The target was a methylated-DNA--[protein]-cysteine S-methyltransferase from Actinomycetota, with the sequence: MKTQKIITGKKFYHVGLVEILEEPLWLAFTNSGICASEFKNMTSLKDFKKQLKEKTGNSFLRVNSLPKDIKEGINQWKAGSWPSKLKFEISSYSPFQQKVWKSCSRIPFGETTTYSEVARDVNNPKAQRAVGSALGANPIPLIIPCHRVVRNDRRVGSYAYGSHLKELLLERENYAKVLY

The starting design was a 73-residue minibinder, with the sequence: SPEERRLRLYRRIFEESVEEARRSRKRKRRKILKMMKKRFNILLMIVESKREKRKLKKIYKKYLKKMEKVVRR

The two are predicted to dock like this:
Amino acid sequence: MKTQKIITGKKFYHVGLVEILEEPLWLAFTNSGICASEFKNMTSLKDFKKQLKEKTGNSFLRVNSLPKDIKEGINQWKAGSWPSKLKFEISSYSPFQQKVWKSCSRIPFGETTTYSEVARDVNNPKAQRAVGSALGANPIPLIIPCHRVVRNDRRVGSYAYGSHLKELLLERENYAKVLY
Amino acid sequence: SPEERRLRLYRRIFEESVEEARRSRKRKRRKILKMMKKRFNILLMIVESKREKRKLKKIYKKYLKKMEKVVRR
């Protein structure tokens, strides 16, 4: 009779609160990582939980404190420290999207890469347009730093929330030097 | 000044949202309003100066009023 390792623990579905420069953010996460975020001023906790249940089929539980690994990752991300150790629950997305967002998540604060470099990093060196489309579909903006992917000529390029906002994000991260 | 340049960009960001809504079909206008709110919240997460944040909020409120008129029809 073969024995199997006891599989302990159900997949957890939690919502916690985090602040970024005084702006409170609902953060949804699982055992596998962050899966959704929404600004507190955009939704009530009740409505956010309702939306999460509609999208995932699971009831999310409010928790008062984030797990240590998520808390540390968010603090590193807020401080602009690299590497961020944040994990993401994105397994329901296409393999290509997952690869693009994982490649993107490794770009340090204050650094940029290009669509061509991301395409090469995901082993699809001719797929620059498809990379752009995947970046535009980013489910966790800012935390997955798609604004750090720019054109080969180092111009800002397009962004899901507009090129002017991308410019401001990069300016904050001291990217102005690279734009020349 | 760098602050003045940033303030001009904030106005441009929200103005573009309102203009996009004006030229869009009624069904899309709520989505455009949601996007404008998301842009505002992203800006709140990166503007460090309390004084500049107050100016950003004032600019946003002005364009939110314009947008609400567009969404209303």

All structures and effects described here were computed, and none rests on a binding measurement.

In the starting model, binder helix 2 lay across a largely hydrophobic patch formed by target Ile20, Phe39, Leu142, Tyr161, Leu165 and Leu169, bordered by Asn41, Met42 and Arg172. Binder helix 1 rested alongside it, against target His164 and Leu168. Each design made one substitution in the binder and was compared with the parent sequence, meaning the best design up to that point.

## Design 1: Glu16Gln

Glu16Gln, in helix 1, left predicted binding about the same. The glutamate had formed a hydrogen bond to target His164, whereas the neutral glutamine only grazed that residue, suggesting that the bond contributed little. The starting design remained the parent sequence.

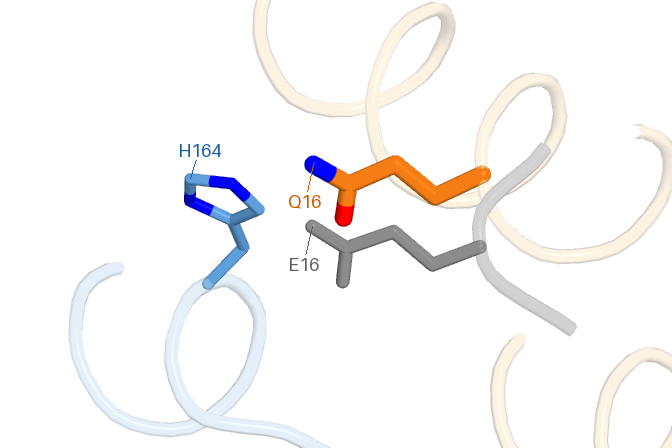
Glu16Gln beside target His164, with the old side chain in gray, the new one in orange and the target in blue. These views use one predicted model apiece and draw its polar contacts as dashes; the text counts only contacts that most of the models share.

## Design 2: Glu16Leu

With Glu16Leu, the binder was predicted to bind about as tightly as before. Leucine has no side-chain group able to hydrogen-bond to target His164, and it made only marginal contact there. It was not adopted.

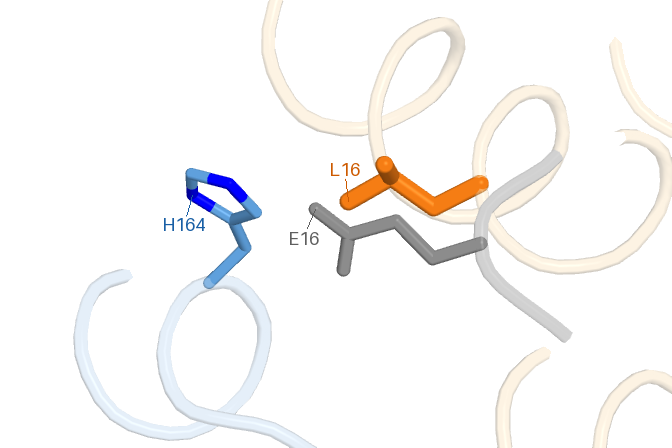
Glu16Leu, shown with target His164.

## Design 3: Ile42Gln

The Ile42Gln design, altered in helix 2, was predicted to bind more weakly and was dropped. Isoleucine had nestled among target Phe39, Leu142, Tyr161 and Leu165. Glutamine lost the Phe39 contact, kept the others and added a hydrogen bond to target Tyr159. That bond probably did not repay the cost of placing a polar amide in such nonpolar surroundings.

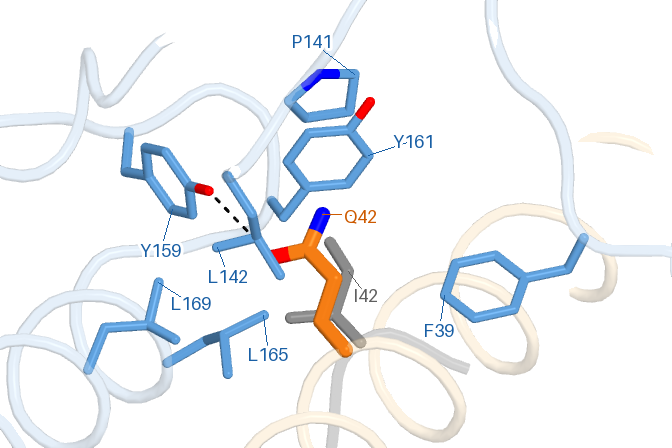
Ile42Gln among target Phe39, Leu142, Tyr159, Tyr161 and Leu165.

## Design 4: Ile46Gly

Ile46Gly, at the end of helix 2, gave a design predicted to bind far more weakly, so isoleucine stayed. Its side chain had pressed against target Leu169 and Arg172, while glycine merely brushed Leu21 and Arg172. New contacts elsewhere, including a salt bridge from binder Lys50 to target Glu22, did not compensate. Removing the side chain likely left a gap in the interface, and glycine may also have loosened the helix.

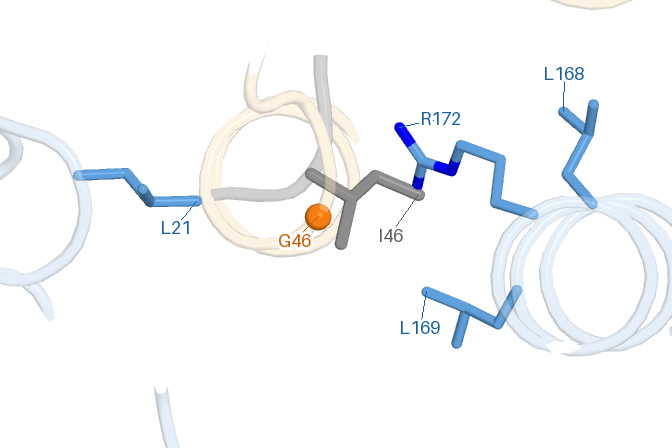
Ile46Gly with target Leu21, Leu168, Leu169 and Arg172.

## Design 5: Ile13Val

Predicted binding was essentially unchanged by Ile13Val in helix 1. Valine is one carbon smaller but similarly branched and nonpolar, and it preserved the contacts with target His164 and Leu165. The parent sequence was retained.

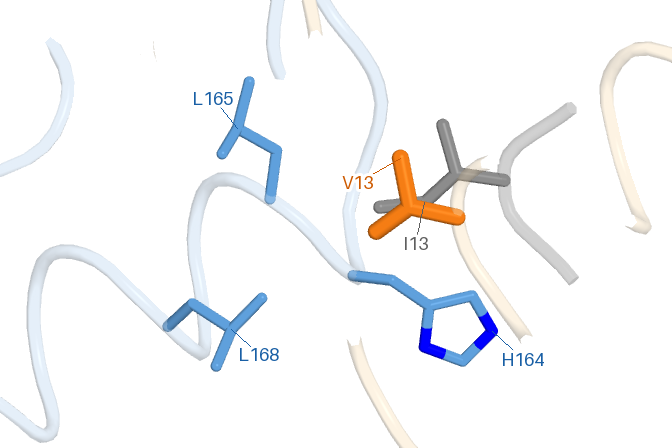
Ile13Val near target His164, Leu165 and Leu168.

## Design 6: Glu16Met

Glu16Met made no appreciable difference to predicted binding and was not kept. The flexible methionine lay against target His164, replacing the hydrogen bond with a packing contact that apparently offered no advantage.

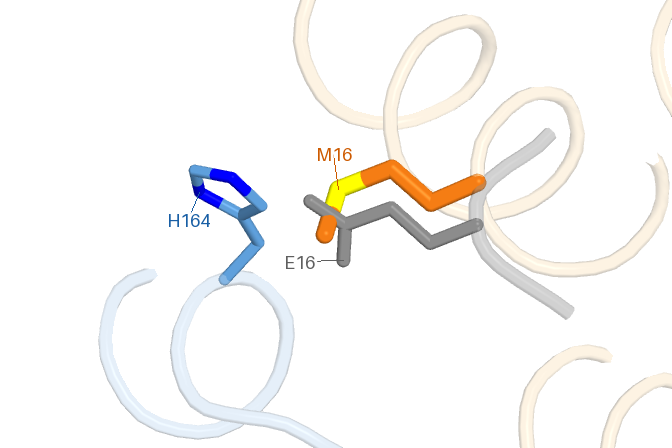
Glu16Met next to target His164.

## Design 7: Ile46Glu

A binder carrying Ile46Glu was predicted to bind more weakly and was set aside. Glutamate still reached target Leu169, touched Leu142 and made a backbone hydrogen bond to Arg172, but its charge sat close to target Glu173. Binder Arg6 also lost contact with target Leu168 and approached target Arg172. Charge repulsion and partial burial of the carboxylate were plausible causes, while the remaining packing may explain why the loss was smaller than with glycine.

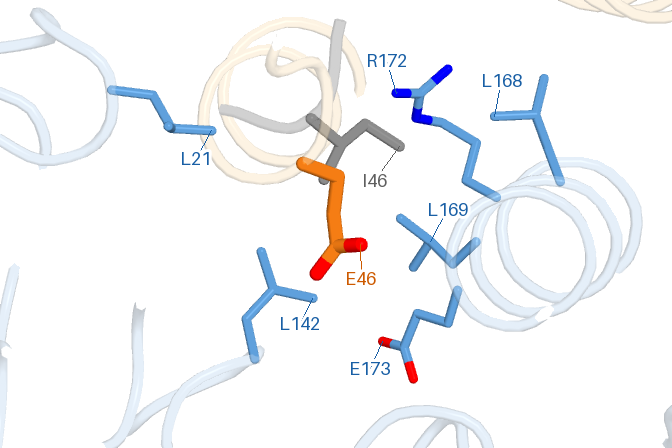
Ile46Glu amid target Leu142, Leu169, Arg172 and Glu173.

## Design 8: Glu16Arg

The charge reversal Glu16Arg left the design level with the parent sequence in predicted binding. Arginine scarcely met target His164, and the hydrogen bond was lost. The sign of the charge here seemed unimportant, and glutamate was retained.

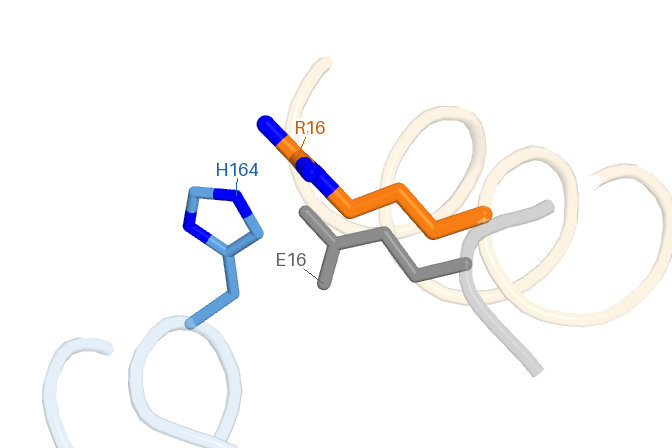
Glu16Arg alongside target His164.

## Design 9: Leu43Glu

With Leu43Glu in helix 2, the binder was predicted to bind far more weakly, and the substitution was rejected. Leucine had rested on target Leu165. The variant could not be placed reliably on the target, so its contacts were unknown. A carboxylate facing this hydrophobic surface would be expected to shed water at a high cost.

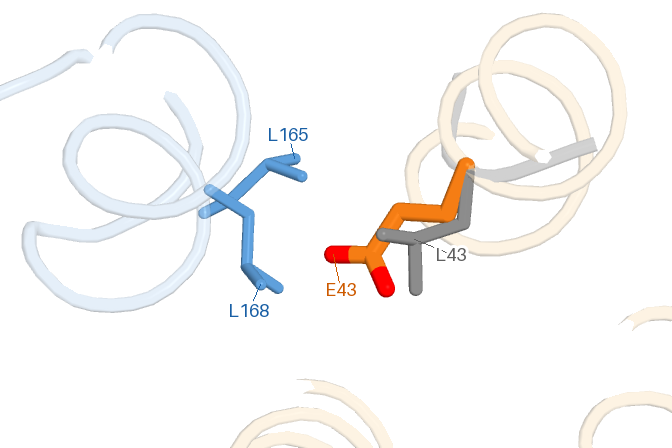
Leu43Glu laid onto the parent pose, with target Leu165 and Leu168.

## Design 10: Ile13Glu

Ile13Glu yielded a design predicted to bind more weakly, which was not carried forward. Glutamate kept contact with target His164 and hydrogen-bonded to it, but gave up the packing on target Leu165. Binder Leu9 also drew away from His164. Given the tolerance of valine, nonpolar contact appeared to matter more here than an added hydrogen bond.

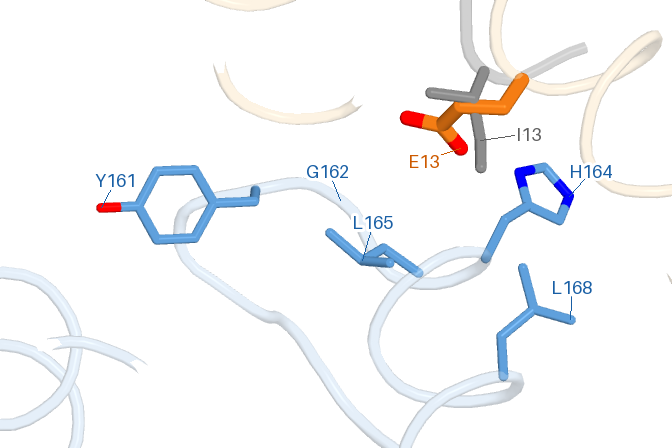
Ile13Glu with target Tyr161, His164, Leu165 and Leu168.

## Design 11: Arg39Met

Arg39Met, in helix 2, had little effect on predicted binding and was not adopted. Methionine lost arginine's hydrogen bond to the backbone of target Tyr161 but still lay against Tyr161 and Leu165. The long aliphatic stem of arginine may therefore have been its more useful part.

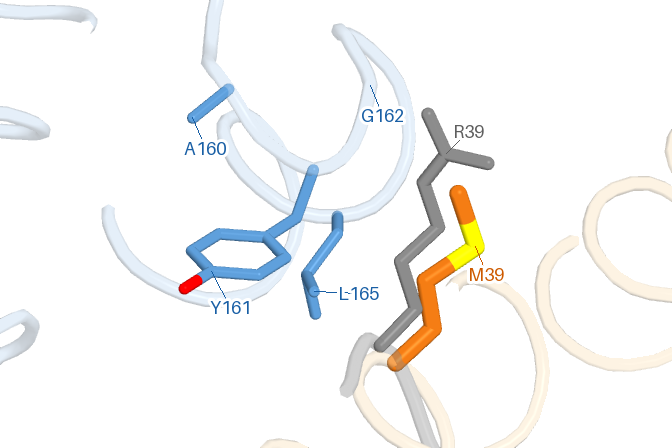
Arg39Met beside target Ala160, Tyr161, Gly162 and Leu165.

## Design 12: Leu43His

The Leu43His design was predicted to bind much more weakly, and leucine remained. No dependable model of the complex emerged to show what replaced the contact with target Leu165. Because histidine is largely neutral, charge alone seemed unlikely to explain both losses at this position. Leucine's shape and hydrophobicity may have supported the interface, the binder's own fold, or both.

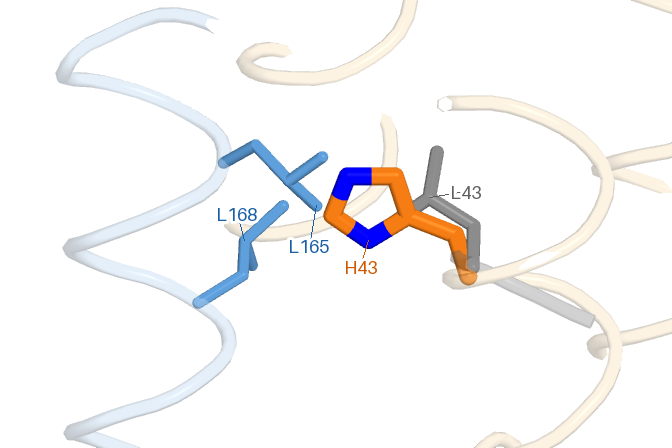
Leu43His superimposed on the parent pose, with target Leu165 and Leu168.

## Design 13: Glu16Thr

After Glu16Thr, predicted binding was much the same, and the parent sequence stood. The short threonine lost the hydrogen bond to target His164 and made no lasting contact with the target, further evidence that this position was peripheral.

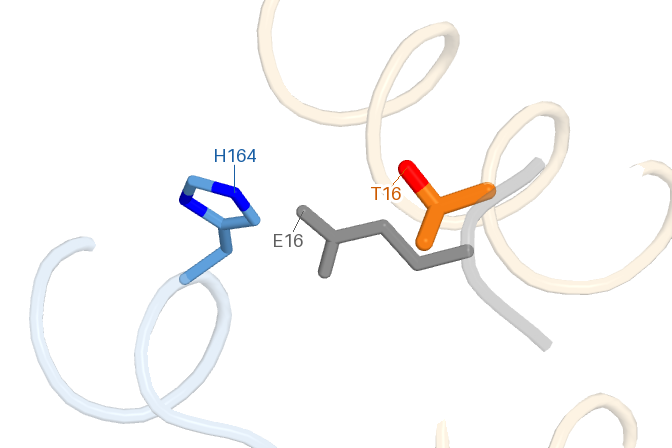
Glu16Thr and target His164.

## Design 14: Asn41Tyr

With Asn41Tyr in helix 2, the design was predicted to bind more tightly, and it became the parent sequence. The binder's asparagine had touched target Phe39 and hydrogen-bonded to the target's own Asn41. Tyrosine gave up that bond and spread across target Phe39, Asn41 and Met42. Its broad ring probably covered more of the edge of the hydrophobic patch, outweighing a lost contact between binder Leu9 and target His164.

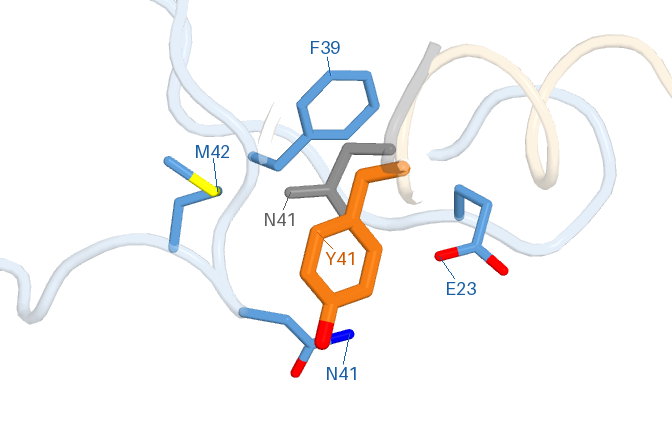
Binder Asn41Tyr with target Glu23, Phe39, Asn41 and Met42.

## Design 15: Val47Ala

Val47Ala, in the loop after helix 2, roughly matched the new parent sequence in predicted binding and was not kept. Neither side chain engaged the target consistently. Contacts shifted elsewhere with no evident net effect: binder Met45 gained target Leu21, for example, while binder Glu48 lost a salt bridge to target Arg172.

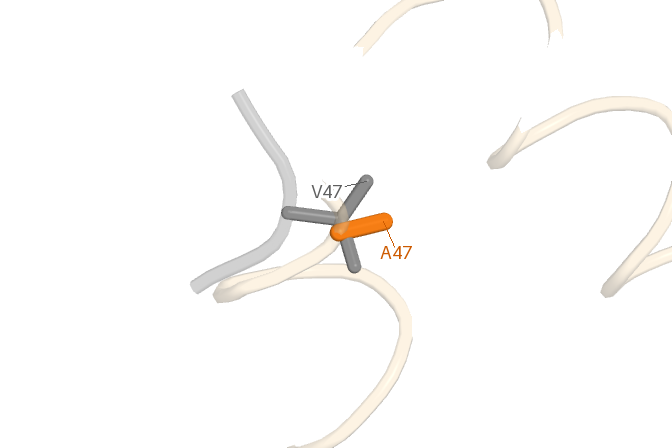
Val47Ala, with no target residue near enough to be drawn.

## Design 16: Met35Leu

Predicted binding held steady with Met35Leu in helix 2. Leucine leaned on target Tyr161 as methionine had, suggesting that either nonpolar side chain could serve against this ring. Methionine was retained.

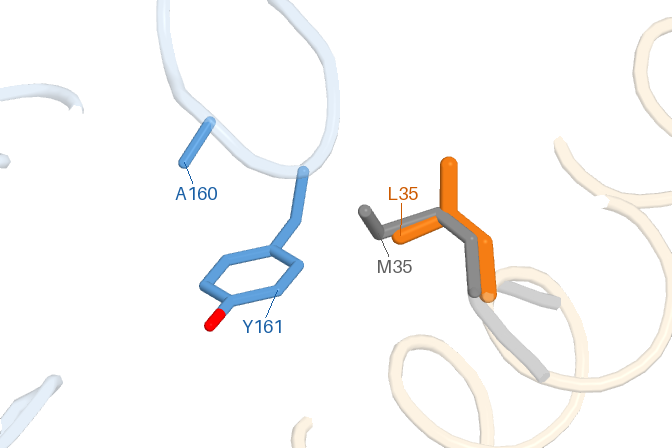
Met35Leu near target Ala160 and Tyr161.

## Design 17: Glu48Tyr

Glu48Tyr, in the loop after helix 2, produced a design predicted to bind more tightly and was adopted. In the parent sequence, glutamate had formed a salt bridge with target Arg172. Tyrosine instead packed against target Arg172 and Tyr175. Aromatic rings pair well with arginine and with each other, and this packing may have been worth more than an ion pair competing with water. Binder Leu9 and Ile46 also gained contacts with target His164 and Leu168, respectively, while binder Lys53 lost its hydrogen bond to the backbone of target Leu21.

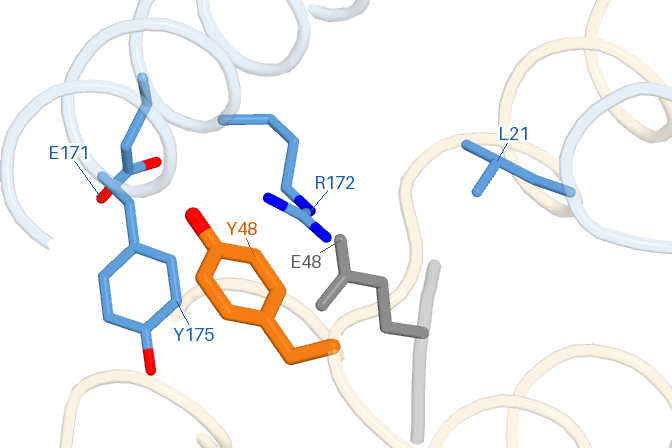
Glu48Tyr with target Leu21, Glu171, Arg172 and Tyr175.

## Final design and target preferences

The best design combined Asn41Tyr and Glu48Tyr. Its interface was modelled with confidence, and it was predicted to bind far more tightly than the starting design. Its sequence was: SPEERRLRLYRRIFEESVEEARRSRKRKRRKILKMMKKRFYILLMIVYSKREKRKLKKIYKKYLKKMEKVVRR

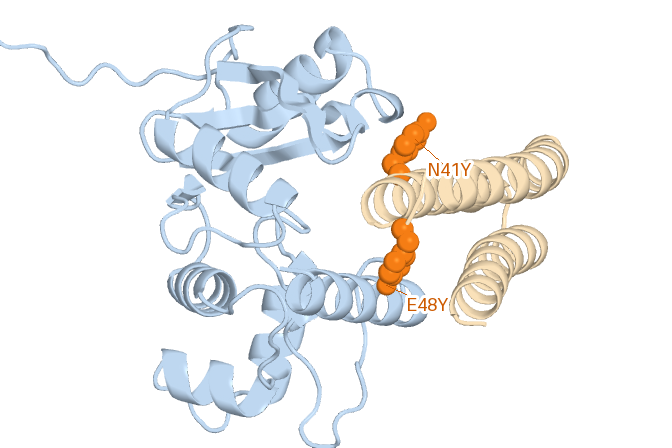
The final complex, with the target in pale blue, the binder in pale orange and the side chains of binder Tyr41 and Tyr48 as orange spheres.

The predictions favored a nonpolar center, with binder Ile42, Leu43 and Ile46 facing target Phe39, Leu142, Tyr161, Leu165 and Leu169, supported by isoleucine or valine at binder position 13. Binder Met45 also lay in this patch but was never varied. Position 35 accepted methionine or leucine, and position 39 arginine or methionine, while positions 16 and 47 were indifferent to the substitutions tried.

At the edges, the predictions favored tyrosine at binder position 41, against target Phe39 and Met42, and at position 48, against target Arg172 and Tyr175. They disfavored glycine at position 46 and every polar or charged replacement tried at positions 13, 42, 43 and 46, even those that formed a new hydrogen bond.